# Side-chain replacements in a nanobody against a Roseibium SH3 domain-containing protein

The target was an SH3 domain-containing protein from Roseibium.

Target sequence: MIWSFSKRFGVGIGMAAIAALPLHAQLLTVPVMEHATEDWDTCGQGQVYGLKSDGDGFLAVRTGPGSQFDKIDEVYNNDKVFLFDQHGDWFGVLYGVQEIDCGPINGSKPAVRPGAKAGWVHRDWVRVIAG

Starting nanobody, numbered sequentially along the chain: QVQLQESGGGLVQPGGSLRLSCAASGDIDGIYAVGWYRQAPGHQRELVAVKTLFGPPEYTESVKGRFTISRDNARKMVYLQMNSLKPEDTAVYYCNAEIYLPVGGRRVDYDYWGQGTQVTVSS

All structures and binding effects described here, however plausible, were computed rather than measured.

## Variant 1: K51H + Y100F

In the presence of K51H + Y100F, predicted binding to the target appeared greatly diminished. In the starting binder, K51 in CDR2 lay against the target's W40. Y100 in CDR3 rested on the target's F91 and R123 and hydrogen-bonded to the R123 backbone.

Histidine lacks the long, flexible stem that lysine can lay along a tryptophan ring, and phenylalanine lacks tyrosine's hydroxyl. Either loss could have mattered, but the variant could not be placed reliably on the target, so its contacts offered no guidance. The starting design remained the running best.

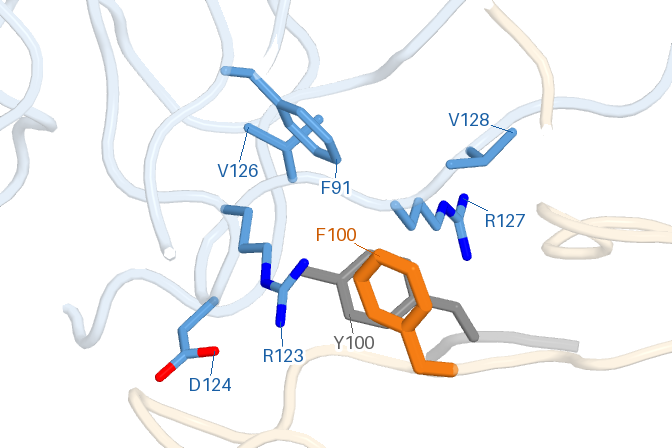
Close-up of Y100F near target residues F91, R123 and V126, with the old side chain in gray, the new one in orange and the target's residues in blue. Each close-up shows one of several predicted models, with close polar atoms joined by dashes; some don't hold up in repeat predictions, and the text doesn't count them.

## Variant 2: F54L + Y100Q

According to the prediction, F54L + Y100Q made the binder better at holding the target. F54 in CDR2 had covered the target strand from L83 to Q86, along with F91. The smaller leucine kept L83, F84 and D85 but gave up Q86 and F91. In CDR3, glutamine traded tyrosine's ring contacts and backbone bond for a hydrogen bond to the target's R123. Elsewhere, the binder's D29 gained a salt bridge with the target's R127.

Leucine may have fitted the strand more easily, and glutamine's amide is a natural partner for arginine, although their contributions could not be separated here. Both replacements were carried forward.

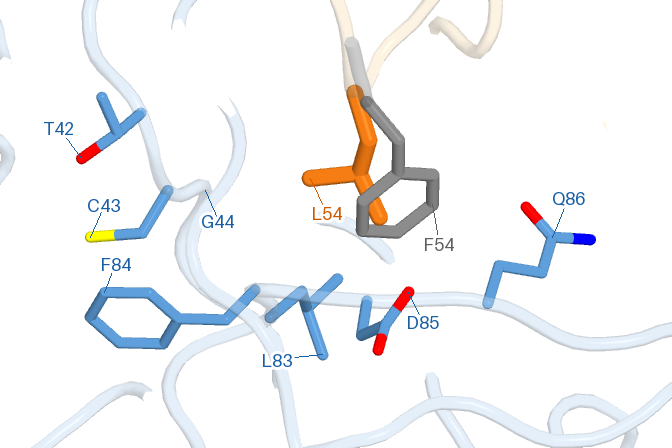
Close-up of F54L with target residues L83, F84, D85 and Q86.

## Variant 3: G55R + P57T

The computed effect of G55R + P57T was to lower affinity sharply. In CDR2, G55 had grazed the target's T37, and arginine merely grazed Q86 instead. P57 had rested against the target's E38 and W40, whereas threonine hydrogen-bonded to D39.

New polar contacts appeared, including a salt bridge from the binder's K51 to the target's D39. However, the binder's D29 lost its salt bridge, and framework residue I69 left the target's W40. The added bonds may have been poor compensation for uncovering that tryptophan. Variant 2 remained the running best.

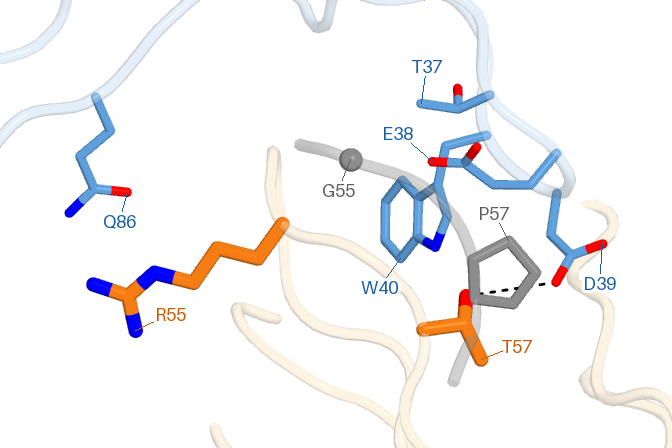
Close-up of G55R + P57T with target residues T37, E38, D39, W40 and Q86.

## Variant 4: G55S

Per the model, G55S probably enhanced recognition of the target. Like glycine, serine only brushed the target's T37, so its own contacts did not explain the gain. Next door, however, the binder's L54 now also reached the target's C43 and F91, while the salt bridge between binder D29 and target R127 disappeared.

Serine allows fewer backbone conformations than glycine and may have settled CDR2 in a shape that seated the leucine more fully. G55S joined the running best.

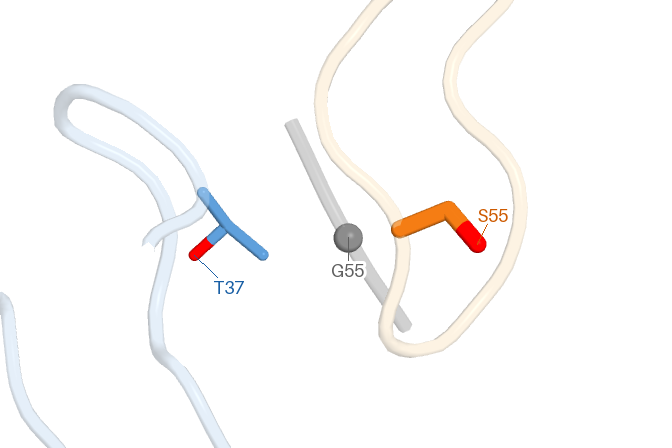
Close-up of G55S with target residue T37.

## Variant 5: L54V + S55R

With L54V + S55R on the binder, predicted affinity fell far below that of the running best. The shorter valine kept the target's L83, F84 and D85 and added Q86, but lost C43 and F91. Arginine, replacing a serine that had scarcely met the target, formed a salt bridge with D85 and hydrogen bonds to H35 and the Q86 backbone.

The binder shifted on the target, and among other changes its L53 left the target's F91. As in variant 3, new polar bonds may have failed to make up for lost nonpolar contact. Neither replacement was kept.

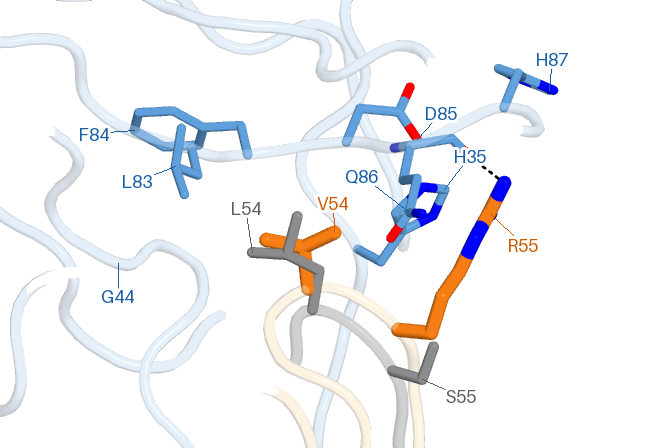
Close-up of L54V + S55R with target residues H35, L83, F84, D85 and Q86.

## Variant 6: L54F

When it came to L54F, modelled binding became much worse. Leucine had been nestled among the target's C43, L83, F84, D85 and F91, and restoring phenylalanine left the binder without a dependable placement.

The starting design had accommodated this ring, so it was not excluded outright. With S55 and Q100 present, however, leucine was clearly preferred, perhaps because its smaller, branched shape suited the patch better. L54 stayed.

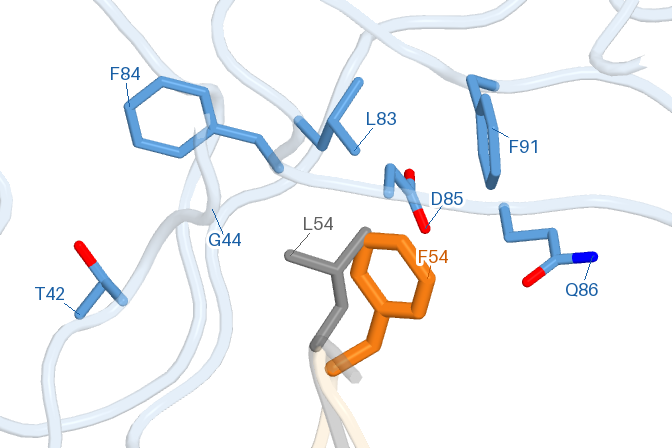
Close-up of L54F with target residues L83, F84, D85, Q86 and F91.

## Variant 7: L54H

In the presence of L54H, predicted binding appeared severely weakened. No trustworthy arrangement of the complex emerged, leaving no new contacts to compare with those of leucine.

Histidine is flat and polar, and its ring nitrogens need hydrogen-bonding partners that the largely nonpolar surface around the target's C43, L83 and F91 may not have supplied. Variant 4 remained the running best.

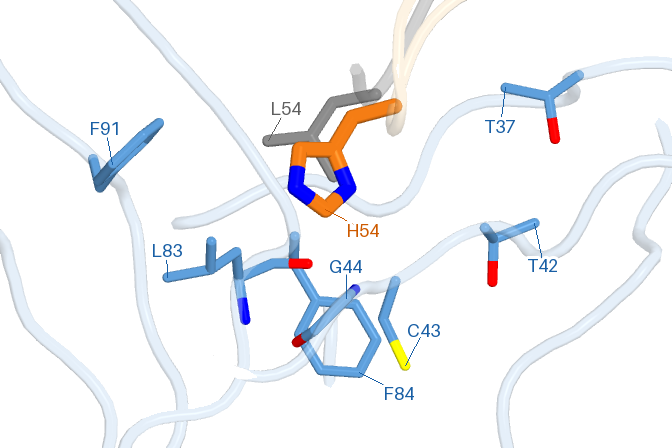
Close-up of L54H, laid onto the earlier design's pose, with target residues C43, L83, F84 and F91.

## Variant 8: D29Y + P57H

According to the prediction, D29Y + P57H made the binder far worse at holding the target. D29 in CDR1 had touched the target's I129 and hydrogen-bonded to the backbone of A130, while P57 had lain against the target's E38 and W40.

The variant's position on the target was too uncertain to interpret. Both replacements put larger rings where compact residues had fitted, and either could have disturbed the interface. Both were discarded.

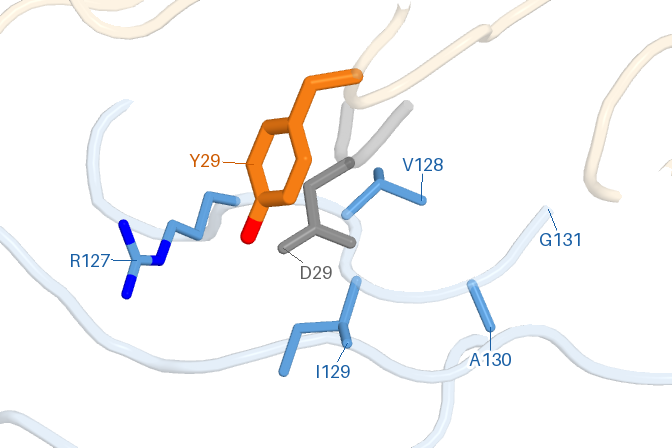
Close-up of D29Y with target residues R127, V128, I129 and A130.

## Variant 9: L54F + G104D

The computed effect of L54F + G104D was a steep drop in affinity. Phenylalanine lay along the target's L83 to Q86 and F91, but missed the C43 that leucine had reached. In CDR3, G104 had lightly touched the target's G50, D124 and W125, whereas aspartate formed a salt bridge with the target's K52. The binder's L53 and P56 lost their contacts with the target's F91 and T37, respectively.

Since L54F had fared badly alone, this result did not show that G104D was harmful, only that it could not rescue the variant. The running best was unchanged.

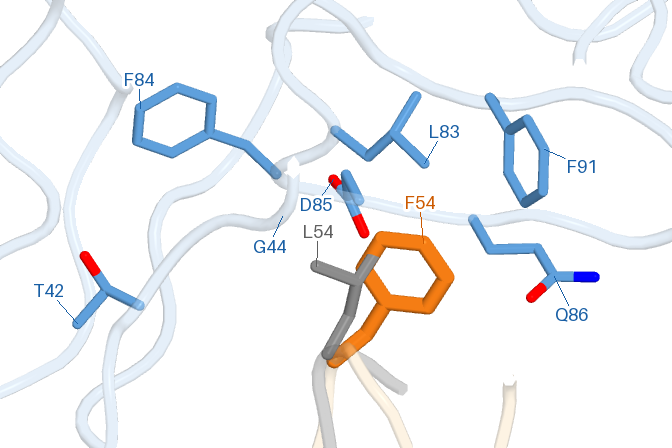
Close-up of L54F with target residues L83, F84, D85, Q86 and F91.

## Variant 10: P57T

Per the model, P57T probably impaired recognition of the target severely. Proline had pressed against the target's E38 and W40, but threonine made only glancing contact with W40. The effect spread along CDR2, as the binder's L53, L54 and P56 lost the target's F91, C43 and T37, respectively.

Proline's ring stacks well on tryptophan and also restrains the backbone, so it may have served both as a contact and as a brace for the loop. Its removal could also account for much of the decline in variant 3. P57 was retained.

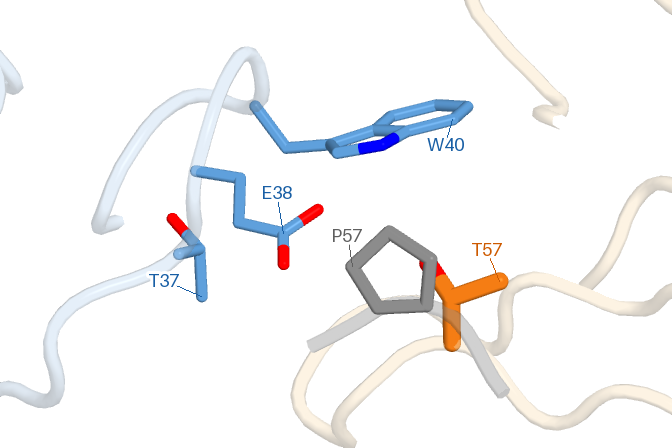
Close-up of P57T with target residues T37, E38 and W40.

## Variant 11: P56K + P102V

With P56K + P102V on the binder, predicted affinity increased relative to the running best. In CDR2, lysine lay against the target's T37 just as proline had. In CDR3, valine kept proline's contacts with the target's D124, V126 and R127, and exchanged Y49 for W125.

Valine's compact, nonpolar side chain may have suited this stretch, and lysine may have benefited from the acidic residues near the target's T37. Neither was tried alone, so the gain belonged to the pair. Both were carried forward.

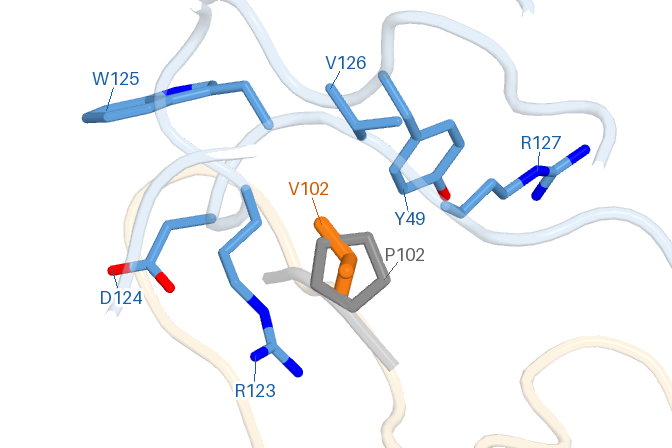
Close-up of P102V with target residues Y49, D124, W125, V126 and R127.

## Variant 12: I28T + G30N

As for I28T + G30N, binding was predicted to get worse. In CDR1, I28 had rested on the target's A130, which the smaller, more polar threonine hardly reached. Asparagine preserved the main-chain hydrogen bond between G30 and the target's V128, bonded further to that backbone and touched R127.

Meanwhile, the binder's Y32 exchanged its hydrogen bond to the target's Q86 and its contact with R123 for contacts with F91 and V128, and the binder's V102 lost the target's W125. These losses may have outweighed the additions. Variant 11 remained the running best.

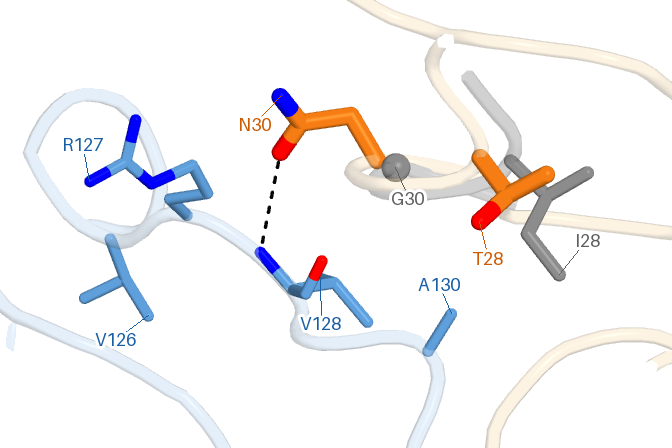
Close-up of I28T + G30N with target residues V126, R127, V128 and A130.

## Variant 13: K51V + Q100Y

In the presence of K51V + Q100Y, predicted binding appeared much reduced. The replacements removed the lysine that lay on the target's W40 and the glutamine that hydrogen-bonded to its R123, and the resulting complex could not be modelled with confidence.

Valine may have been too short to reach the tryptophan. As in variant 1, however, positions 51 and 100 changed together, so the cause remained unresolved. Neither replacement was adopted.

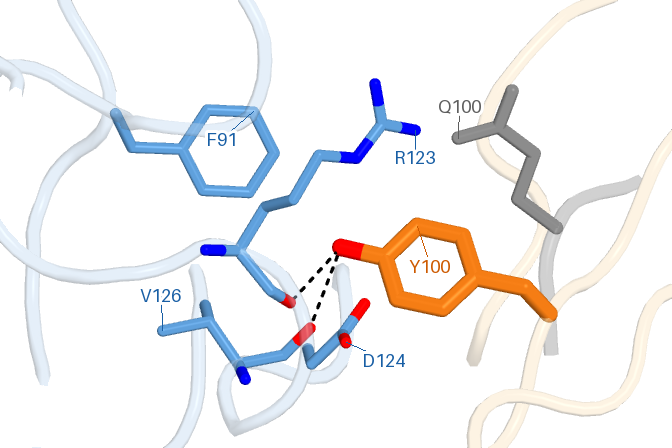
Close-up of Q100Y with target residues F91, R123, D124 and V126.

## Variant 14: V102R + G104D

According to the prediction, V102R + G104D left the binder much less able to hold the target. Arginine lay against the target's Y49 and W125 and made a backbone hydrogen bond with Y49, but abandoned valine's contacts with D124, V126 and R127. G104 had skimmed the target, whereas aspartate found no lasting partner. The binder's G105 also lost its main-chain hydrogen bond to the target's D124, and the binder's R107 no longer rested on that residue.

Each new charge came near a like charge on the target, arginine near R127 and aspartate near D124, which may have displaced CDR3. The running best stood.

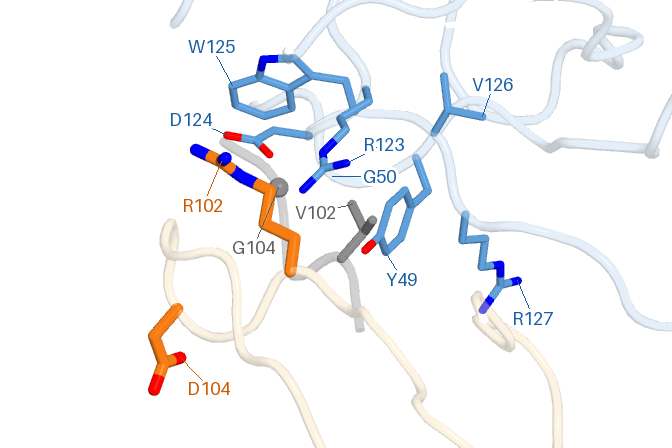
Close-up of V102R + G104D with target residues Y49, D124, W125, V126 and R127.

## Variant 15: Q100Y + V103I

The computed effect of Q100Y + V103I was a large loss of affinity. Tyrosine gave up glutamine's hydrogen bond to the target's R123, instead bonding to the V126 backbone and touching V128. Neither valine nor isoleucine at CDR3 position 103 made persistent contact with the target. The binder's L53 lost the target's F91, and the binder's R107 no longer lay against the target's D124.

Tyrosine was the likelier cause because it sat in the interface, although an effect of isoleucine on loop shape could not be excluded. Neither replacement was kept.

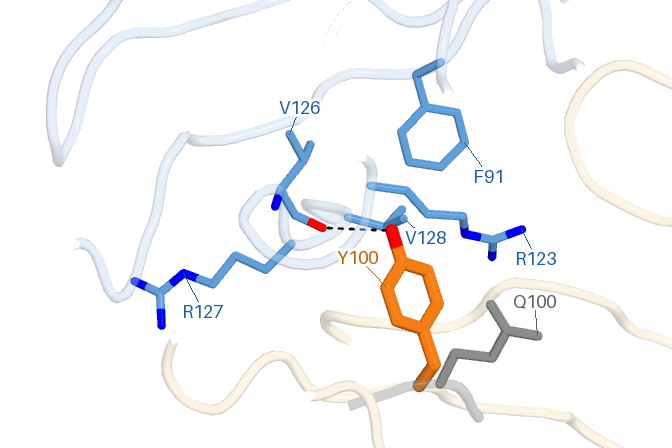
Close-up of Q100Y with target residues F91, R123, V126, R127 and V128.

## The final design: F54L + G55S + P56K + Y100Q + P102V

Variant 11 was the best design overall. It was predicted to bind far better than the starting nanobody, and its interface was modelled with confidence.

Final sequence: QVQLQESGGGLVQPGGSLRLSCAASGDIDGIYAVGWYRQAPGHQRELVAVKTLLSKPEYTESVKGRFTISRDNARKMVYLQMNSLKPEDTAVYYCNAEIQLVVGGRRVDYDYWGQGTQVTVSS

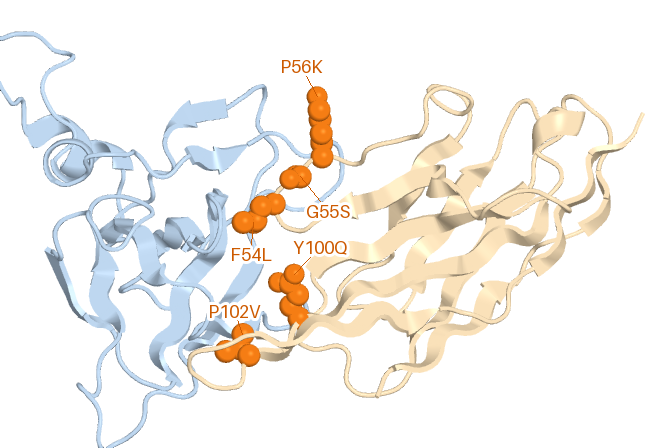
The whole final complex, with the target in pale blue, the binder in pale orange and the side chains that differ from the start as orange spheres.

## What the predictions favored against this target

In CDR2, the predictions favored a medium-sized aliphatic side chain at position 54, with leucine fitting among the target's C43, L83 to D85 and F91, and the binder's L53 covering F91 and V128. Serine was preferred to glycine at 55, and lysine was accommodated at 56. Proline was strongly preferred to threonine at 57, where it joined the binder's K51, I69 and R71 around the target's W40.

In CDR3, the favored design offered a glutamine amide at 100 to the target's R123 and a compact valine at 102 to the stretch from D124 to R127, although both arrived alongside other replacements. The binder's G105 bonded to the target's D124 backbone, and its R107, never varied, formed salt bridges with D89 and D124. In CDR1, the original I28, D29 and G30 held the target's V128 to A130, partly through backbone hydrogen bonds, while the binder's Y32 bonded to the target's Q86.

The clearest changes to avoid were phenylalanine or histidine at 54 and threonine at 57. Evidence from paired replacements also argued, less firmly, against shortening K51, placing arginine at 55 or 102, placing aspartate at 104 and returning an aromatic ring to 100. Overall, the predictions favored preserving close contact around the target's W40, F91 and D124 over adding hydrogen bonds or salt bridges at its expense.